Q: The target is a DUF6378 domain-containing protein: MKATEALINAIDIMQDRGKVYGHPSINQGRIAARLSCLLDYPITDCQAALAMVEVKLARITESPSHTDSYIDAIAYLAIAVQLQTEEDELYV

The starting binder is a nanobody, numbered sequentially: EVQLVESGGGLVQAGGSLRLSCAASGSTFSYKFMGWYRQAPGKQRVVVASILRDGEAFYSNSVKGRFTISRDNAKNTVYLQMNSLKPEDTAVYYCWLHAGRSRQYWGQGTQVTVSS

Structure prediction before any mutation:
């Protein structure tokens, strides 16, 4: 798989997840709220997305030929930068 | 800037109830979820409860069934109803808000003291 194909596949995964789970800020916000309770520490939605990158990197260590883990890591890192840089206004 | 103003703390006997409020204010902000943390004397600050904009709530195991977090979206206010209070609930309670661009805001805290 070429690097550009991996980026295209990551776009496709993000679009498919948007149809099922909704906007990344809502989904990752829910995950962040759960992690905050689990860890007794305030976790942001960007940090929740970065935690998912770490999960995928750990899976790559066990299965280096599993391309889905690489593509998932790319998608979560892209979500993390969006959450770090974008205002998410539901009602202004 | 976002400002958080806590209220409702005080002294209460064990078995009693108390209701905390946290009002968020500021020009044009979004928030993703709000919550309550507490810090007992000599201890680290720990989570009590959190609530998403849609009303979904999460609780630490130590308060489940006794505390209820709720929100009023029109007032940007979060409440913590504390029932069946125990001496170990004695702490400074802090309001916390997660906003866009990974911003976080903390209140100044309100003291809750539960006497036996």
């Amino acid at each position: 798989m070429k690097a550009t194909e991996a980026l295209i596949n990551a776009i496709d995964i993000m679009q498919d997840r948007g149809k099922v789970y909704g906007h990344p800020s809502i989904n990752q916000g829910r995950i962040a709220a759960r992690l905050s309770c689990l860890l007794d520490y305030p976790i942001t939605d960007c940090q929740a997305a970065l935690a998912m990158v770490e999960v995928k990197l750990a899976r790559i260590t066990e299965s280096p030929s599993h391309t889905d883990s690489y593509i998932d890591a790319i998608a979560y890192l892209a979500i993390a930068v969006q959450l770090q840089t974008e205002e998410d206004e539901l009602y202004v | 800037e976002v400002q958080l103003v806590e209220s409702g703390g005080g002294l209460v006997q064990a078995g009693g109830s108390l209701r905390l409020s946290c009002a968020a204010s500021g020009s044009t902000f979004s928030y993703k979820f709000m919550g309550w943390y507490r810090q007992a004397p000599g201890k680290q600050r720990v989570v009590v409860a959190s609530i998403l904009r849609d009303g979904e709530a999460f609780y630490s195991n130590s308060v489940k069934g006794r505390f209820t977090i709720s929100r009023d979206n029109a007032k940007n206010t979060v409440y913590l109803q504390m029932n069946s209070l125990k001496p170990e609930d004695t702490a400074v309670y802090y309001c916390w808000l997660h906003a866009g661009r990974s911003r976080q805001y903390w209140g100044q805290g309100t003291q809750v003291t539960v006497s036996s």

A: All structures and binding effects here, however plausible, are computed rather than measured.

Q: Binder Lys32 salt-bridges target Asp45, Arg53 touches target Leu90, and Phe58 lies against target Ala33 and Arg34. How does predicted binding shift, if at all, with p.Lys32Trp/p.Arg53Lys/p.Phe58Asn?

A: Sharply downward, with no reliable binding pose. Losing the charge pair and aromatic packing may both matter. The starting design remains the parent.

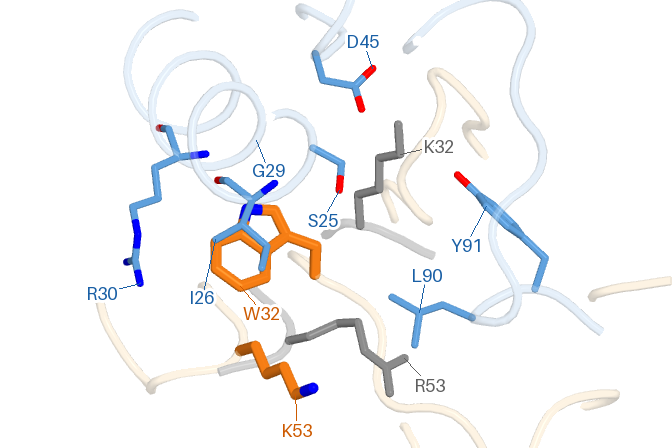
Mutations p.Lys32Trp/p.Arg53Lys, with old side chains gray, new ones orange, and target residues, including Asp45 and Leu90, blue. Dashes in these pictures mark polar contacts in a single prediction; the description keeps to bonds found in a majority of the models.

Q: Binder Phe33 touches target Gly29, Ala32 and Ala33; Arg53 meets target Leu90; His98 touches target Thr44 and hydrogen-bonds Asp45. Classify the predicted effect of p.Phe33His/p.Arg53Pro/p.His98Asn on binding.

A: Increased, giving a new parent. His33 only grazes the target, Pro53 has no steady contact, and Asn98 retains target Thr44 and the Asp45 backbone. Binder Trp96 gains target Ile43, while binder Ser102 switches its hydrogen bonding from target Gln84 to Thr44 and Asp45. Smaller side chains may let CDR3 settle, though no single mutation can be credited.

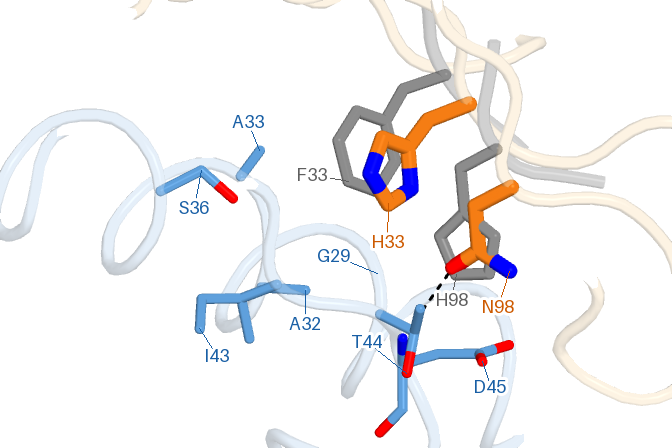
Mutations p.Phe33His/p.His98Asn beside target Ala32, Thr44 and Asp45.

Q: Binder Phe29 has no steady contact, Asn98 holds target Thr44 and Asp45, and Arg101 spans target Gln84 to Glu87. Would p.Phe29Asp/p.Asn98Phe/p.Arg101Met be a gain or a loss?

A: A predicted loss. Asp29 stays unengaged, Phe98 packs without hydrogen bonding, and Met101 keeps only target Gln84 and Thr85. Forfeiting polar contacts, including the salt bridge to target Glu87, probably costs binding.

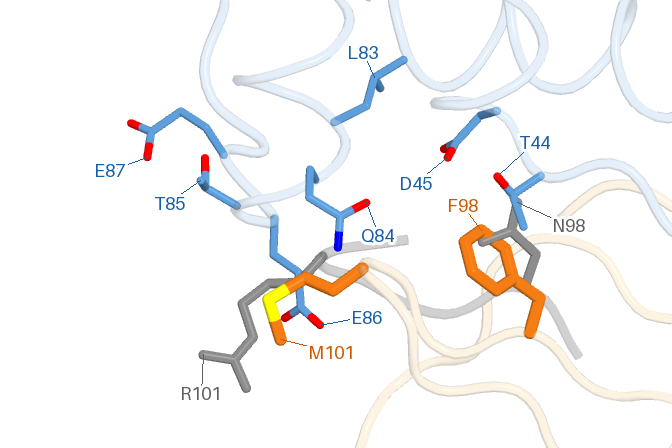
Mutations p.Asn98Phe/p.Arg101Met beside target Asp45, Gln84 and Glu87.

Q: In CDR1, Ser30 rests against target Asp88. Tell me plainly whether p.Ser30Arg helps or harms.

A: It greatly harms predicted binding. Arg30 merely brushes target Val92, and binder Trp96 and Ser102 lose contacts with target Ile43, Thr44 and Gln84. The long side chain may shift the whole pose.

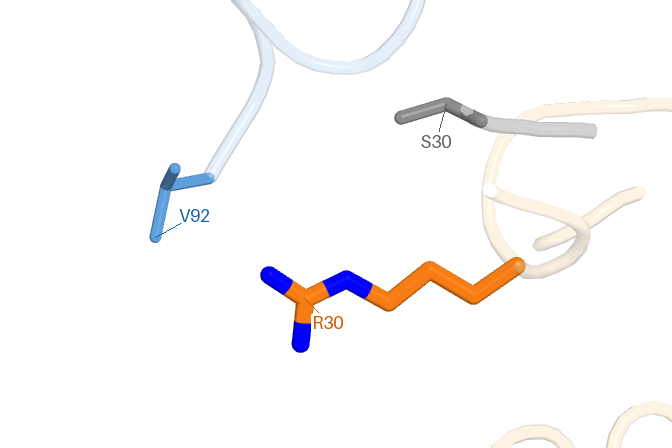
Mutation p.Ser30Arg near target Val92, with the parent overlaid on the variant's pose.

Q: In CDR2, Leu52 leans on target Arg30. Would p.Leu52Tyr hurt the binder's grip?

A: Yes, the modelled grip is far weaker, and no convincing complex forms. The ring may be too bulky beside this target helix.

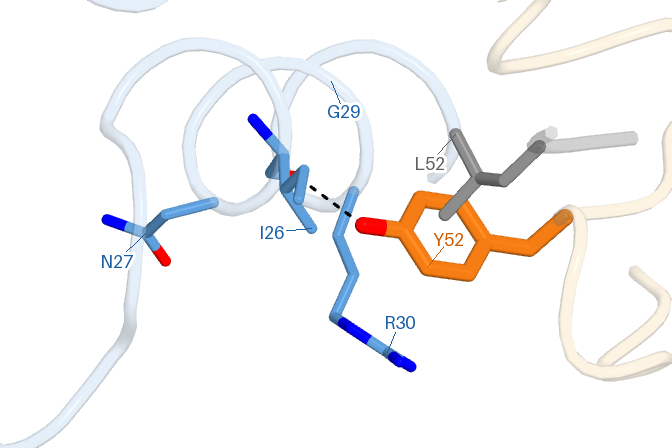
Mutation p.Leu52Tyr beside target Gly29 and Arg30.

Q: Binder Phe29 is unengaged, Ser30 touches target Asp88, and Ser102 hydrogen-bonds target Thr44, Asp45 and Leu83. I need something at least as good as the parent. Does p.Phe29Trp/p.Ser30Asp/p.Ser102Ala clear that bar?

A: No, it is predicted to fall far short, with no dependable pose. Ala102 lacks the bonding hydroxyl and Asp30 may repel target Asp88, but this trial cannot separate the causes.

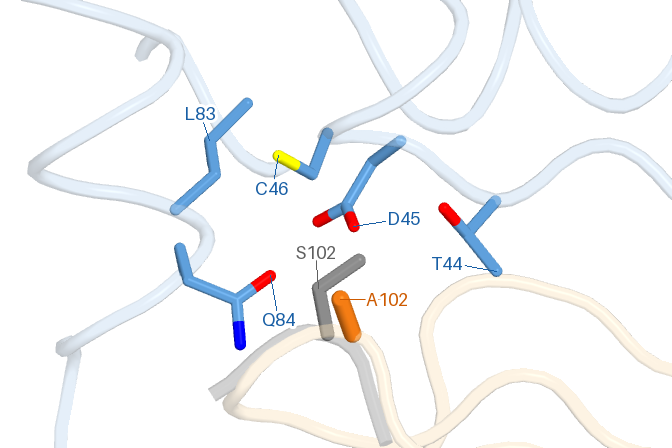
Mutation p.Ser102Ala beside target Thr44, Asp45 and Leu83.

Q: Back at binder Leu52, against target Arg30, how does binding shift with p.Leu52Asp?

A: Upward in the prediction, and this becomes the parent. Asp52 still touches target Arg30, although binder Glu56 loses its salt bridge there. Binder His33 and Ser50 gain hydrogen bonds to the backbones of target Ile43 and Ala33, respectively. A small acid plausibly suits this basic spot better than leucine or tyrosine.

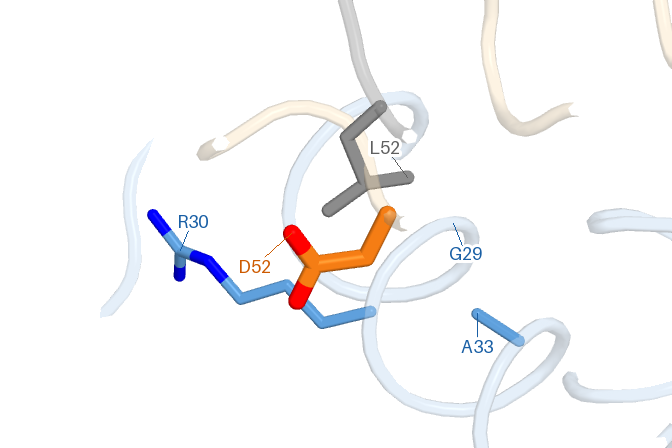
Mutation p.Leu52Asp beside target Arg30 and Ala33.

Q: In CDR3, Asn98 touches target Thr44 and hydrogen-bonds the backbone and side chain of Asp45. Classify the effect of p.Asn98Tyr.

A: Predicted binding is greatly decreased, and the binder's placement is uncertain. A large ring probably cannot reproduce the compact amide's hydrogen bonds.

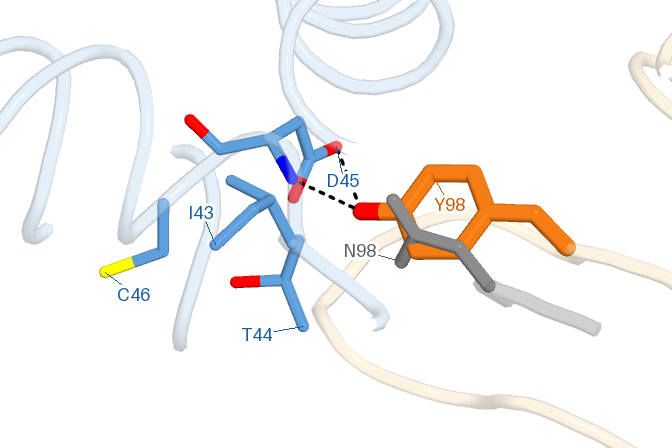
Mutation p.Asn98Tyr beside target Thr44 and Asp45.

Q: Binder Asp52 touches target Arg30, Pro53 now meets target Ile26, Gly29 and Arg30, and Ser102 bonds target Thr44, Asp45 and Leu83. Is p.Asp52Leu/p.Pro53Arg/p.Ser102Gly a gain or a loss?

A: A large predicted loss, without a trustworthy pose. Removing an acid and adding a positive charge near target Arg30 may compound the missing hydroxyl.

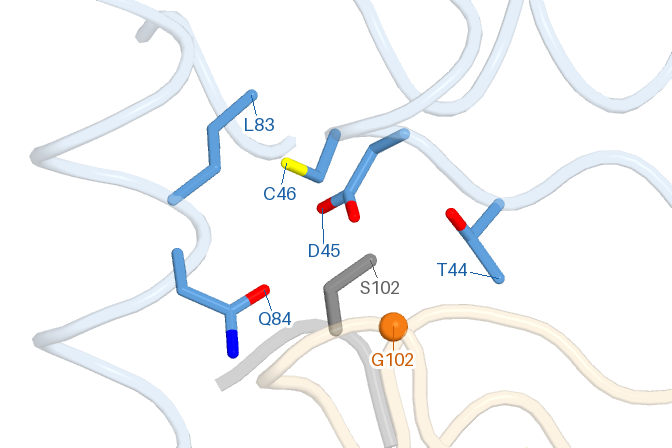
Mutation p.Ser102Gly beside target Thr44, Asp45 and Leu83.

Q: In CDR1, His33 sits against target Ala32 and Ala33 and bonds the Ile43 backbone. Plainly, does p.His33Trp help or harm?

A: It severely harms computed binding, and no clear pose emerges. Tryptophan likely crowds the helix and disrupts that hydrogen bond.

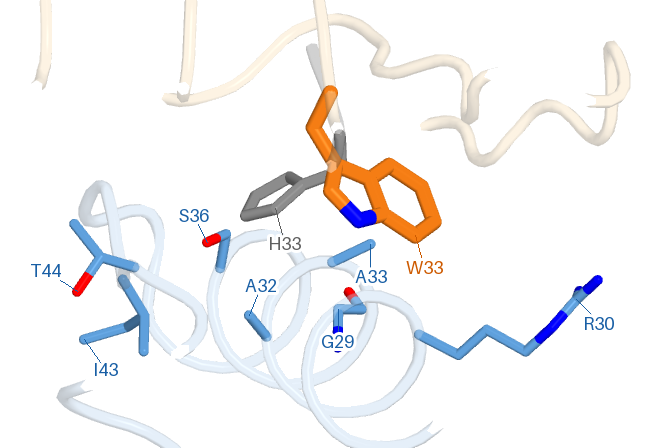
Mutation p.His33Trp beside target Ala32, Ala33 and Ile43.

Q: Binder Ser30 now lacks steady contact, while His33 and Asn98 bond target Ile43 and Asp45, respectively. Would p.Ser30Asp/p.His33Phe/p.Asn98Leu hurt the grip?

A: Yes, expected binding weakens greatly, leaving no credible complex. Nonpolar side chains cannot supply those bonds, though the starting design accommodates Phe33, so the blame may be shared.

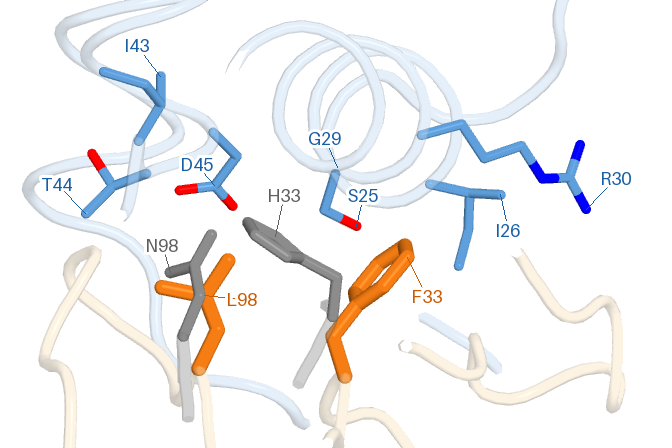
Mutations p.His33Phe/p.Asn98Leu with target Gly29, Ile43 and Asp45.

Q: Binder Lys32 now salt-bridges target Asp88, which binder Ala99 grazes, and His33 bonds target Ile43. Does p.Lys32Tyr/p.His33Tyr/p.Ala99Arg at least match the parent?

A: No, the prediction falls far short and leaves the pose unresolved. The lost charge pair and added bulk are both plausible causes.

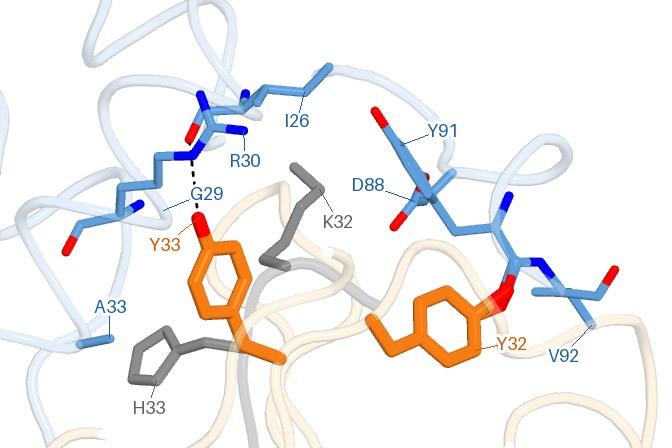
Mutations p.Lys32Tyr/p.His33Tyr with target Ala33 and Asp88.

Q: Binder His33 bonds target Ile43, Asn98 bonds target Asp45, and Arg101 lies along target Gln84 to Glu87. How does binding shift with p.His33Ile/p.Asn98Leu/p.Arg101Ala?

A: Steeply downward in the prediction, with no reliable placement. Stripping these polar side chains together probably removes too much anchoring.

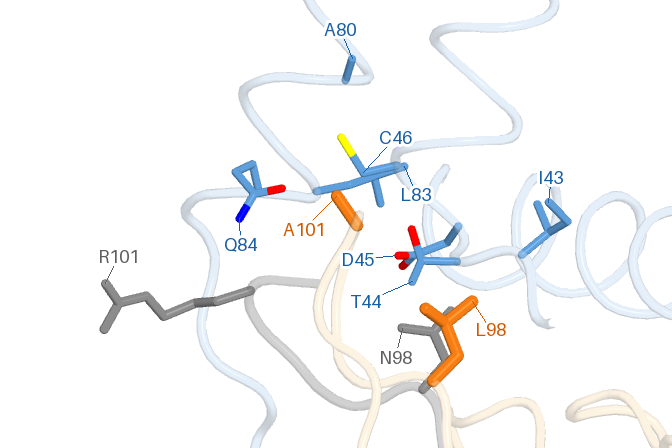
Mutations p.Asn98Leu/p.Arg101Ala overlaid on the parent's pose, near target Thr44, Asp45 and Gln84.

Q: Binder Ser30 is unengaged, Gly100 bonds target Asp88 through its own backbone, and Gln104 touches target Thr44. Classify the effect of p.Ser30Ile/p.Gly100Lys/p.Gln104Ser.

A: Predicted binding is increased, making this the parent. Lys100 lies against target Asp88, while Ile30 and Ser104 make no lasting contact. Binder Arg101 loses its backbone bond to target Glu86, and binder Arg103 its salt bridge to target Glu87. Lysine may suit this acidic loop, but the contacts do not clearly explain the gain.

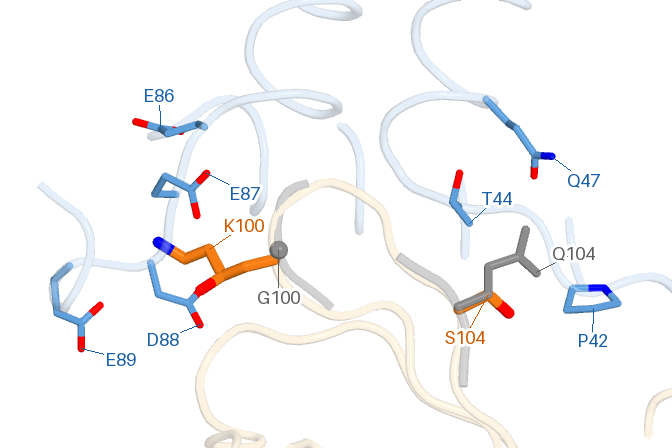
Mutations p.Gly100Lys/p.Gln104Ser with target Thr44, Glu87 and Asp88.

Q: Binder Tyr31 touches target Ile26, Ile51 grazes target Ala33, and Glu56 salt-bridges target Arg34. Would p.Tyr31Phe/p.Ile51Tyr/p.Glu56Gln be a gain or a loss?

A: Neither: predicted binding is about the same, so the parent stays. Phe31 and Tyr51 keep the old contacts, while Gln56 only brushes target Arg34. That salt bridge seems dispensable, unless the other mutations compensate.

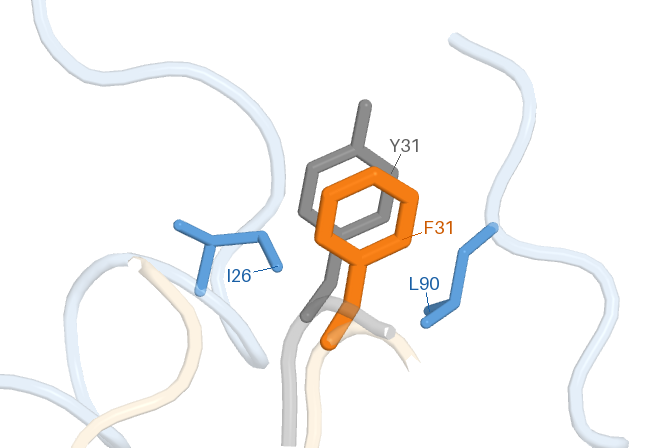
Mutation p.Tyr31Phe with target Ile26 and Leu90.

Q: Binder Ser102 hydrogen-bonds target Thr44, Asp45 and the backbones of Cys46 and Leu83, and touches Gln84. Tell me plainly whether p.Ser102Gly helps or harms.

A: It harms predicted binding. Gly102 keeps only the backbone bond to target Leu83. Binder Ser27 gains a hydrogen bond to target Asp88, apparently too little to replace the hydroxyl's network.

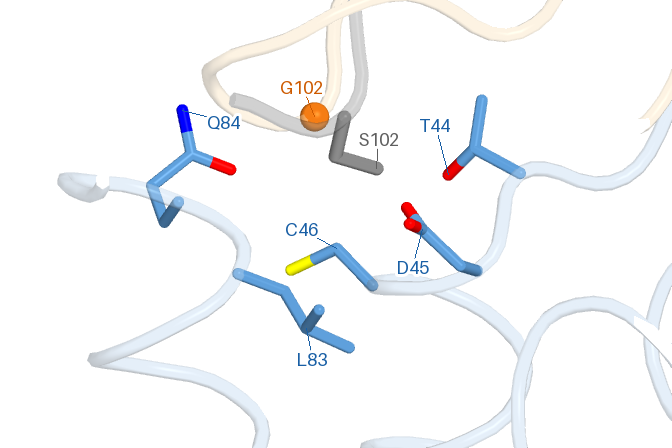
Mutation p.Ser102Gly beside target Thr44, Asp45, Cys46 and Leu83.

Q: Which design is best overall?

A: The one carrying p.Ser30Ile/p.Phe33His/p.Leu52Asp/p.Arg53Pro/p.His98Asn/p.Gly100Lys/p.Gln104Ser, predicted to bind far better than the start, with a confidently modelled interface: EVQLVESGGGLVQAGGSLRLSCAASGSTFIYKHMGWYRQAPGKQRVVVASIDPDGEAFYSNSVKGRFTISRDNAKNTVYLQMNSLKPEDTAVYYCWLNAKRSRSYWGQGTQVTVSS

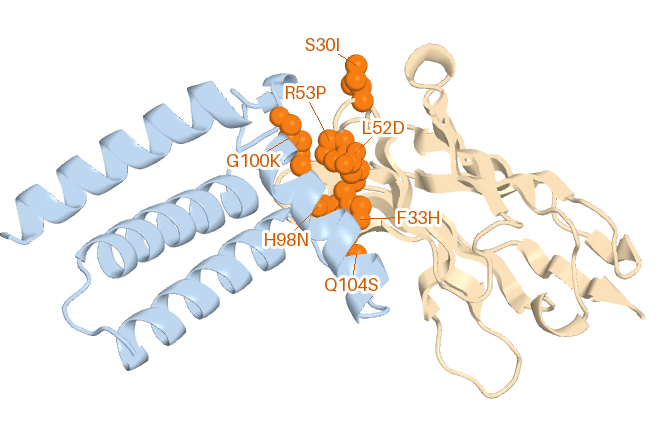
The final complex, with the target pale blue, the binder pale orange, and mutated side chains as orange spheres.

Q: What does this target want from a binder?

A: The predictions favor compact hydrogen-bonding side chains facing target Ile43 to Cys46: binder His33, Asn98 and Ser102. They also favor complementary charge, with binder Asp52 and Asp54 near target Arg30, and binder Lys100 and Arg101 along target Glu87 and Asp88.

Hydrophobic packing completes the modelled interface. Binder Tyr37, Trp96 and Trp106 surround target Pro42, binder Val46 and Val47 meet target Asp40, and binder Pro53 and Phe58 cover the target helix from Ile26 to Cys37.

The predictions argue against larger rings at binder positions 33, 52 and 98, arginine at 30, and removing the hydroxyl at 102.